User: The target is a cyclic nucleotide-binding domain-containing protein from a Verrucomicrobiota bacterium.

Target sequence: MTIPFPIRTLQVERRAAPVAHEDYDEARTVLREEPLFECLSDAQIDNLVKEARLNYFGRGERVIQEGAEGASMFVLLRGAARVWVSKNGTSIPVATLSAGDCFGEMSLLTGESRTATVQAESDCYVLEIGKPVMADVIRDSPDCLERLSELLARRKLENEGALKEAASLALNQRKEREYTATFLHRLRTFFEL

Starting nanobody, numbered sequentially: EVQLVESGGGLVQPGGSLRLSCAASGVTISKYTVGWFRQAPGKGREFVATHRSRGGTSRTNYADSVKGRFTISRDNAGNSVYLQMNSLRAEDTAVYYCLFKDLDGSAVNPASRYWGQGTQVTVSS

The two are predicted to dock like this:
């Protein structure tokens, strides 16, 4: 046995860790402000912070991959990330996320696959909330299911609109560049320039 | 059309004070989390303060670097947000942006996030 370890474990592990003391107040504030958790008591929010994991993503690393199954939702604590989709081999930008933004909740809560890629544009610290933690949140707050459903419905419709608009804009910009090149060539040829 | 216009920036000596204002039009701020962010040269945009009023309860949050020196406030009737900055330091030099964020909406929806164009604050001897 000449290569017992490194080749058999080529998978890159994330070093998600419990929220440390120095990050607790910031994490608690962001989670308290999240509408998905508005029905939680302050004690339940404290438990949520304890169960959340803080993960670091360097510039260019992907937090969410389009088409993957969702096992977690995320809240961006520090940094910036971009949201994009791939269509016909072309990356189409959709949005930029900043501190306090929540993402990935639709896949986690509905079982739908990830509809876009989220990629760090700077060093990012991201709170991660897994499916078991969210299951407990839902069980502990049954009176809030109607409000939660309203939020998810609104966010789903807005996500669909944003993706559609981004795709349409990218297509029109591509066509405009193509026509510009075509007409430049035709003008030069026609007027012998 | 939604517009956020910051004002009140300028040049001030260390230890001085400034009051920033952000006037909104085309949107009613009462349903939004409002806040201030800043960006120093060569750095990313940094959280400064937020104010949220929801269900009759209001909450303010501050970055550790500004606690005790800065105070965020809002005037829903005047559709405006303020940042009172006291005991200013050289490290407070930045472009300051106001933010209105509807947290109920999707993070990717432009109508859920509004940013101002920024006002420069320079703290220099």
């Amino acid at each position: 046995m000449t290569i017992p370890f490194p080749i058999r474990t080529l998978q890159v592990e994330r070093r998600a860790a419990p929220v440390a003391h120095e990050d607790y107040d910031e994490a608690r504030t962001v989670l308290r402000e999240e509408p998905l958790f508005e029905c939680l008591s302050d004690a339940q929010i404290d438990n949520l912070v304890k169960e959340a994991r803080l993960n670091y993503f360097g510039r260019g690393e992907r937090v969410i991959q389009e088409g993957a199954e969702g096992a977690s939702m995320f809240v961006l604590l520090r940094g910036a990330a971009r949201v994009w989709v791939s269509k016909n081999g072309t990356s189409i930008p959709v949005a930029t996320l900043s501190a306090g933004d929540c993402f990935g909740e639709m896949s986690l809560l509905t079982g739908e696959s990830r509809t876009a890629t989220v990629q760090a544009e700077s060093d990012c610290y991201v709170l991660e909330i897994g499916k078991p933690v969210m299951a407990d949140v839902i069980r502990d707050s049954p009176d809030c299911l109607e409000r939660l459903s309203e939020l998810l419905a609104r966010r789903k419709l807005e996500n669909e609109g944003a993706l559609k608009e981004a795709a349409s804009l990218a297509l029109n910009q591509r066509k405009e560049r193509e026509y510009t090149a075509t007409f430049l060539h035709r003008l030069r040829t026609f007027f012998e320039l | 059309e939604v517009q956020l216009v910051e004002s009140g920036g300028g040049l001030v000596q260390p230890g001085g004070s400034l009051r920033l204002s952000c006037a909104a039009s085309g949107v009613t701020i009462s349903k939004y989390t409002v806040g201030w962010f800043r960006q120093a040269p060569g750095k990313g945009r940094e959280f400064v303060a937020t104010h949220r009023s929801r269900g009759g309860t209001s909450r303010t949050n501050y970055a550790d670097s500004v606690k005790g020196r800065f105070t965020i406030s809002r005037d829903n009737a005047g559709n405006s947000v303020y940042l009172q900055m006291n005991s200013l330091r050289a490290e407070d030099t930045a472009v300051y942006y106001c933010l209105f964020k509807d947290l109920d909406g999707s993070a990717v929806n432009p109508a859920s996030r509004y940013w101002g164009q920024g006002t420069q604050v320079t703290v220099s001897s």

Reply: All structures and outcomes here are a model's predictions, plausible but untested.

User: Does mutating the binder's arginine 54 to tryptophan, serine 112 to tyrosine and arginine 113 to lysine reduce affinity?

Reply: Yes, predicted affinity falls sharply. In the parent, Arg54 and Arg113 form salt bridges with target Glu38 and Asp101, while Ser112 only grazes the target. The variant has no reliable pose, so the cause is unclear.

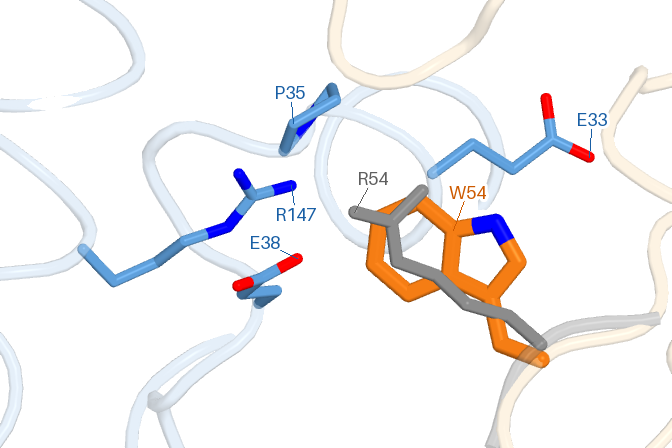
Arginine 54 to tryptophan, overlaid on the parent's pose near Glu38 and Arg147, with the old side chain gray, the new orange and target residues blue. Only one of the repeated predictions is pictured each time, with dashes for its possible hydrogen bonds; the text counts only contacts that most of the models share.

User: With arginine 59 to tryptophan and aspartate 102 to glutamate, does the variant bind more tightly than the parent?

Reply: No, less tightly in the model, and its placement is uncertain. Arg59 has no stable contact to lose. Asp102 pairs with target Arg154, a bridge the longer glutamate might fit poorly.

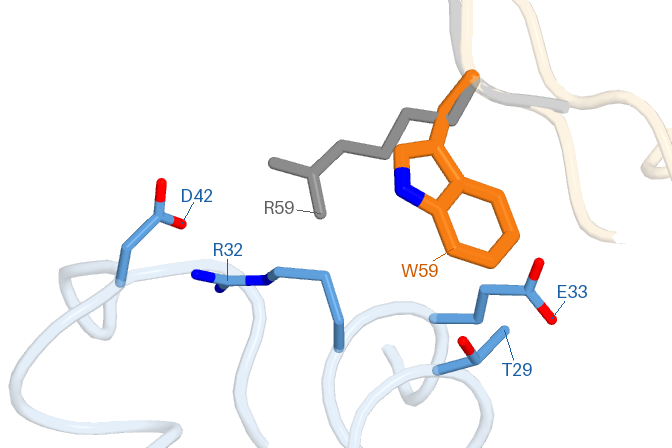
Arginine 59 to tryptophan, overlaid on the parent's pose near target Arg32 and Glu33.

User: Do valine 108 to threonine and arginine 113 to glutamine improve binding, or are they a liability?

Reply: They improve predicted binding, making this the new parent. Both in CDR3, Thr108 keeps valine's contact with target Val83 and trades its others for Phe103. Gln113 gives up the bridge to target Asp101, but rests on Ala95 and hydrogen-bonds to the Thr96 backbone. Neutral polar groups may suit these strands.

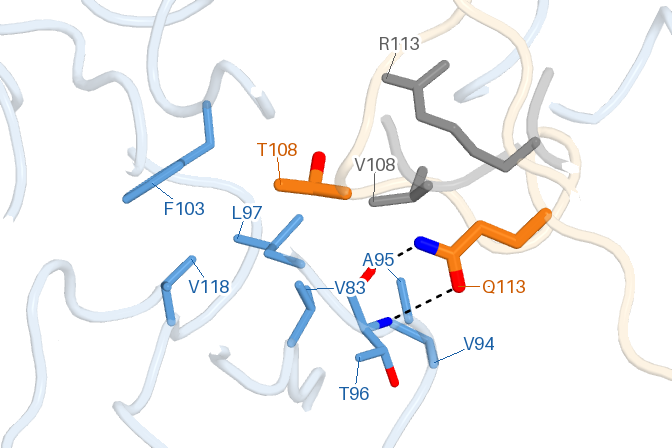
Valine 108 to threonine and arginine 113 to glutamine, with target Val83, Thr96 and Phe103.

User: Choose a label for arginine 54 to lysine with lysine 101 to aspartate: beneficial, detrimental or neutral.

Reply: Detrimental, by prediction. The parent's Arg54 pairs with target Glu38, and its Lys101 with target Asp101. The variant docks differently, with Lys54 against target Glu158 and the new aspartate bridging to target Lys87. Repulsion between the two aspartates may disfavor the old pose.

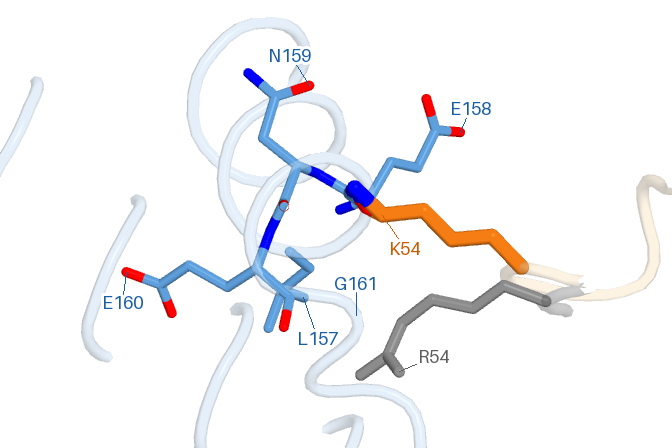
Arginine 54 to lysine near target Glu158 and Asn159, with the parent overlaid on the new pose.

User: Do threonine 108 to asparagine and serine 112 to glycine reduce affinity?

Reply: No, computed affinity stays about level, and the parent is kept. Asn108 only brushes target Val83, where threonine packs, and Gly112 loses a faint contact. As the pose shifts, new framework contacts with target Gly79 and Ala80 may compensate.

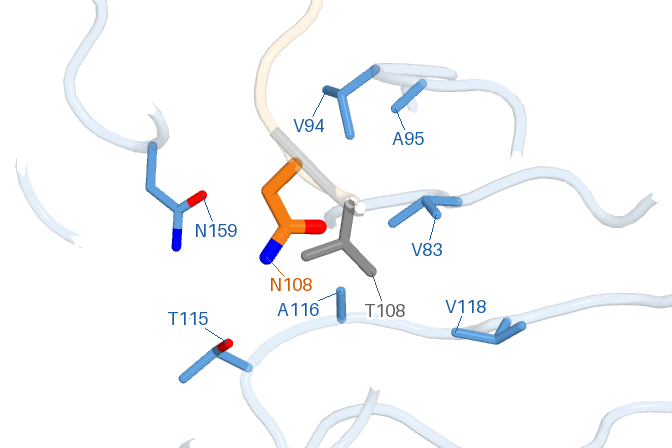
Threonine 108 to asparagine, with target Val83, Val94 and Ala95.

User: Do arginine 59 to asparagine and lysine 101 to proline give tighter binding?

Reply: No, predicted binding is much weaker, with no dependable pose. In this parent, Arg59 pairs with target Glu26, and Lys101 bonds to target Ser98 and Asp101. Losing both positive charges probably hurts against these acidic partners, and proline may distort CDR3.

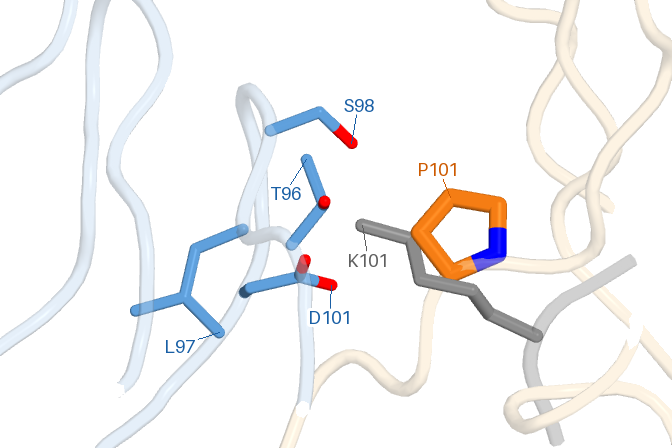
Lysine 101 to proline, overlaid on the parent's pose near target Ser98 and Asp101.

User: Are glycine 55 to serine, threonine 57 to serine and alanine 107 to proline an improvement or a liability?

Reply: A large predicted improvement, and all are carried forward. In CDR2, Ser57 hydrogen-bonds to target Glu33, which threonine only skims, while position 55 still has no lasting contact. Pro107 keeps alanine's packing on target Asp101, adds Leu97 and may stiffen CDR3. No single mutation can be credited.

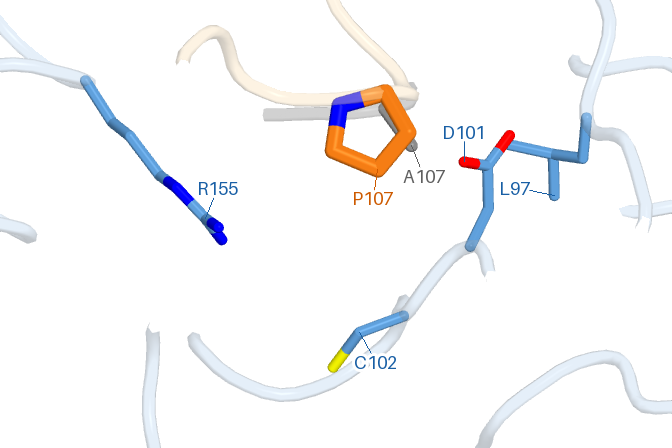
Alanine 107 to proline, with target Leu97 and Asp101.

User: Which label fits arginine 54 to lysine alone?

Reply: Beneficial in the model, so it joins the parent. Lysine keeps arginine's hydrogen bond to the target's Glu33 backbone but no longer packs there, and binder Arg59 switches its salt bridge from Glu26 to Glu33. The slimmer side chain may make room. This points to aspartate 101 as the earlier problem, though that parent differs.

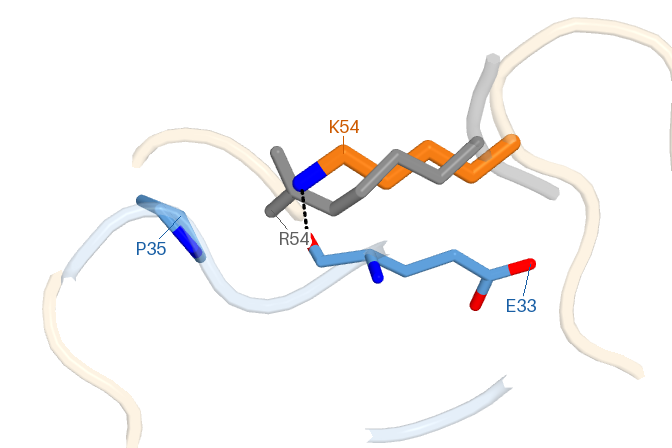
Arginine 54 to lysine, with target Glu33 and Pro35.

User: Do threonine 50 to arginine and arginine 52 to lysine reduce affinity?

Reply: Yes, greatly, the model predicts, and no clear pose emerges. Arg52 bridges target Glu33 and Asp101, which lysine's single amino group may not manage. Arginine could also crowd the spot where Thr50 lightly touches target Ser98.

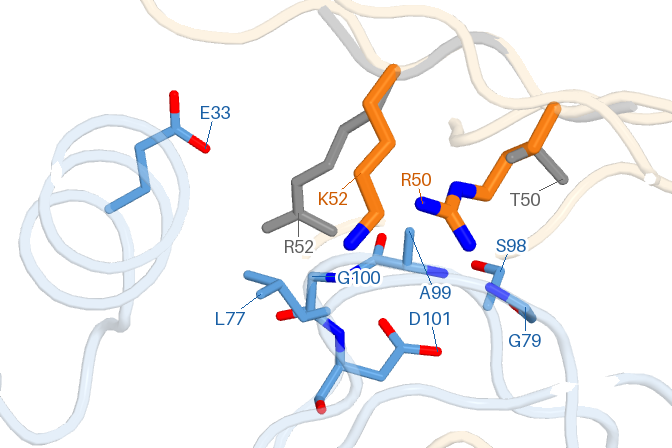
Threonine 50 to arginine and arginine 52 to lysine, overlaid on the parent's pose near target Glu33, Ser98 and Asp101.

User: With arginine 52 to glutamate, serine 106 to alanine and proline 107 to isoleucine, is binding tighter?

Reply: No, it is expected to be far weaker. The binder docks differently: Glu52 has no steady partner, Ala106 leaves target Arg155 and Glu158, and Ile107 lands on target Tyr24 and Leu127. Glutamate between Arg52's two acidic partners would plausibly be repelled.

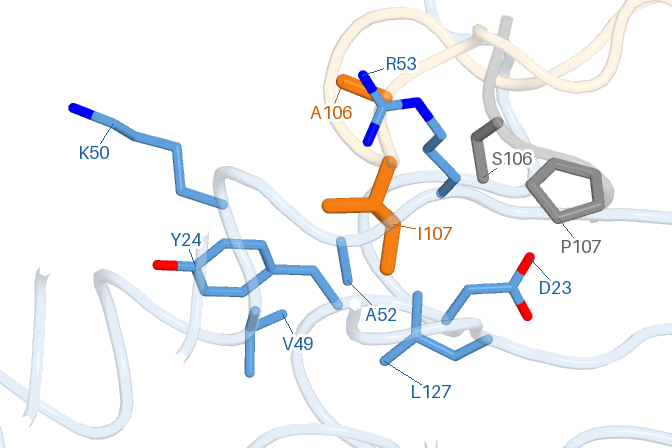
Serine 106 to alanine and proline 107 to isoleucine near target Tyr24, Arg53 and Leu127, with the parent overlaid on the new pose.

User: Do serine 106 to histidine and proline 107 to glutamine help or hinder?

Reply: They are a major predicted liability. His106 keeps serine's contacts and adds target Met106 and Asn159, and Gln107 still touches target Asp101. But the pose shifts, and framework Phe37 and Arg45 lose contacts, perhaps because the bulkier loop displaces the binder.

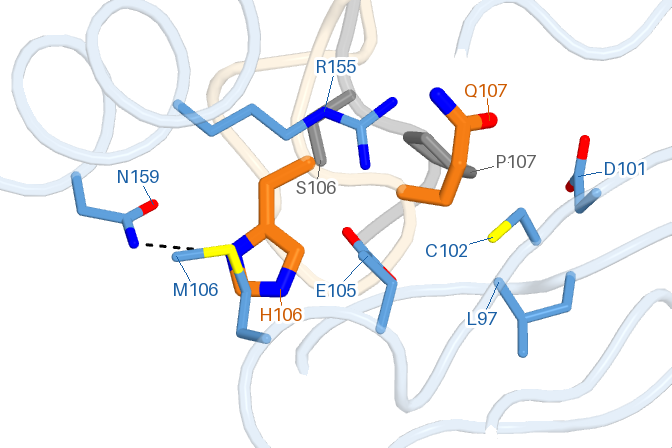
Serine 106 to histidine and proline 107 to glutamine, with target Asp101, Met106 and Arg155.

User: How would you label serine 106 to aspartate with proline 107 to serine?

Reply: Strongly detrimental, as computed. Both add hydrogen bonds, to target Asn159 and the Cys102 backbone, but Asp106 sits near the like-charged target Glu105. The pose shifts, and binder Arg45 loses its bonds to target Arg59, Thr96 and Glu121. Repulsion or a looser loop could be responsible.

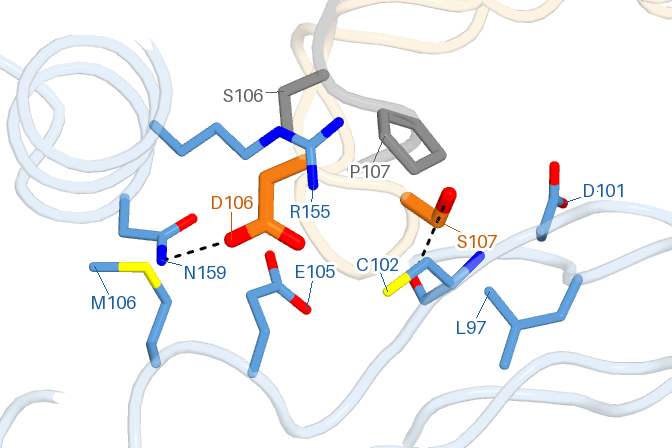
Serine 106 to aspartate and proline 107 to serine, with target Cys102, Glu105 and Asn159.

User: Do threonine 50 to isoleucine, arginine 52 to phenylalanine and leucine 99 to alanine lower affinity?

Reply: Yes, predicted affinity drops steeply, and the pose is unresolved. Phenylalanine cannot form Arg52's salt bridges, and alanine probably falls short of target Thr96, where Leu99 packs. Isoleucine's effect near target Ser98 is unknown.

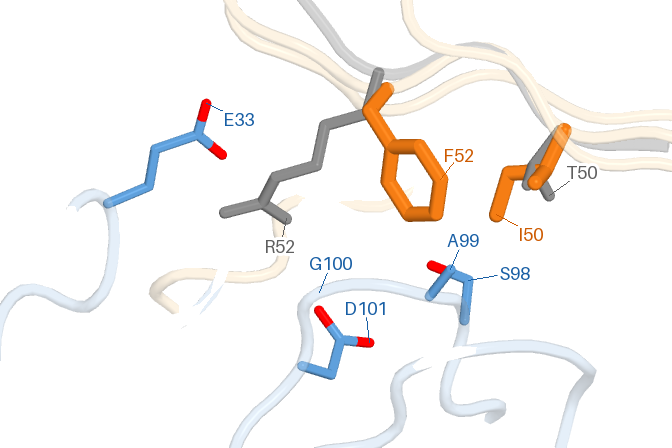
Threonine 50 to isoleucine and arginine 52 to phenylalanine, overlaid on the parent's pose near target Glu33, Ser98 and Asp101.

User: Do serine 106 to threonine and proline 110 to glycine tighten binding?

Reply: Yes, the model has this variant binding more tightly, and it becomes the parent. Thr106 keeps serine's contacts with target Arg155 and Glu158 and adds a hydrogen bond to Glu158. Pro110 only packs against target Val94, whereas glycine, with the amide hydrogen proline lacks, bonds to it backbone to backbone. Either change may drive the gain.

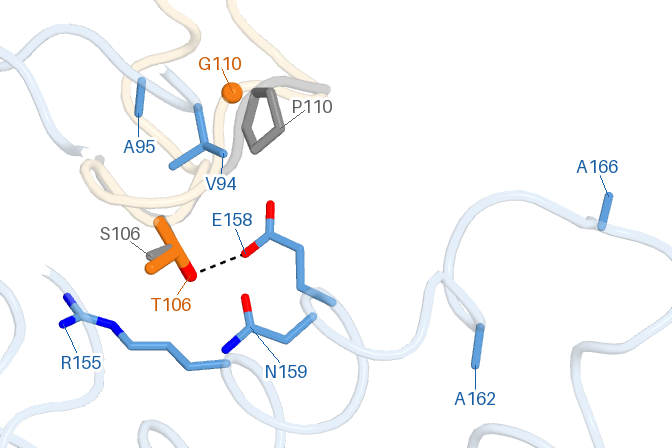
Serine 106 to threonine and proline 110 to glycine, with target Val94, Arg155 and Glu158.

User: Is proline 107 to arginine an improvement or a liability?

Reply: A large predicted liability. Despite its charge, arginine forms no bridge to target Asp101, where proline packs, and only brushes Ala95 and Leu97. Binder Thr106 also loses its packing on target Arg155. The site seems to favor a compact residue.

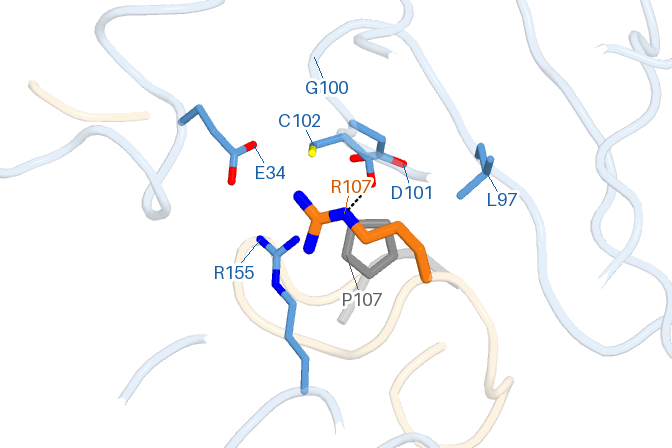
Proline 107 to arginine, with target Leu97, Asp101 and Arg155.

User: Which label suits serine 57 to alanine with alanine 111 to isoleucine?

Reply: Strongly detrimental by prediction, with no trustworthy pose. Alanine lacks the hydroxyl that bonds to target Glu33. Ala111 has no regular contact, but isoleucine might disturb CDR3, so either could be responsible.

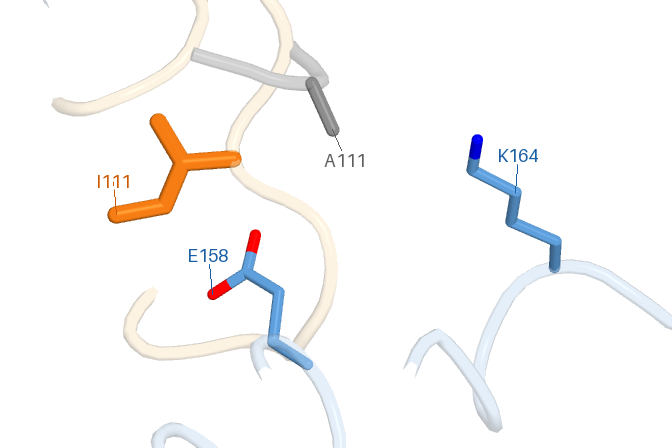
Alanine 111 to isoleucine, overlaid on the parent's pose near target Glu158 and Lys164.

User: Which design is best overall, and what does this target want?

Reply: The parent carrying Thr106 and Gly110 is best, with a confident pose and far better predicted binding than the start: EVQLVESGGGLVQPGGSLRLSCAASGVTISKYTVGWFRQAPGKGREFVATHRSKSGSSRTNYADSVKGRFTISRDNAGNSVYLQMNSLRAEDTAVYYCLFKDLDGTPTNGASQYWGQGTQVTVSS

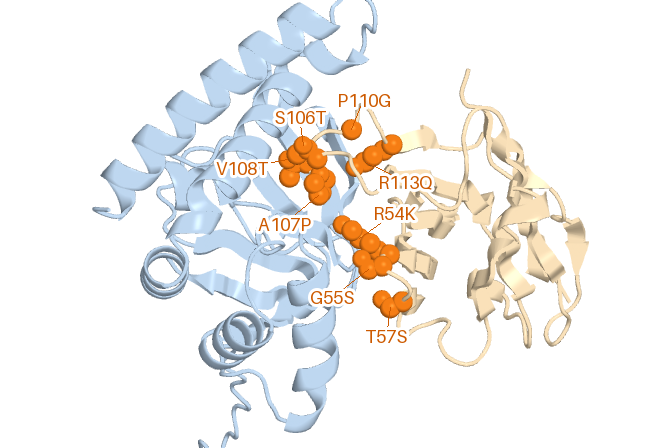
The final complex, with the target pale blue, the binder pale orange and side chains that differ from the start as orange spheres.

The predictions favor positive binder residues at 52, 54, 59 and 101, plus Ser57's hydroxyl, facing target Glu33 and Asp101. In CDR3 they favor Thr106 against the target's Arg155–Glu158 helix, compact Pro107 on Asp101, Thr108 on Val83 and Phe103, and Gly110 and Gln113 bonding to the backbone at Val94 and Thr96. The binder's framework residues Phe37, Arg45 and Phe47 add contacts around target Ala80 and Glu121.

They disfavor a long side chain at 107 and, on the evidence of combined mutations only, replacing Arg52 or Lys101, placing acids near the target's acids, or gaining CDR3 contacts at the framework's expense.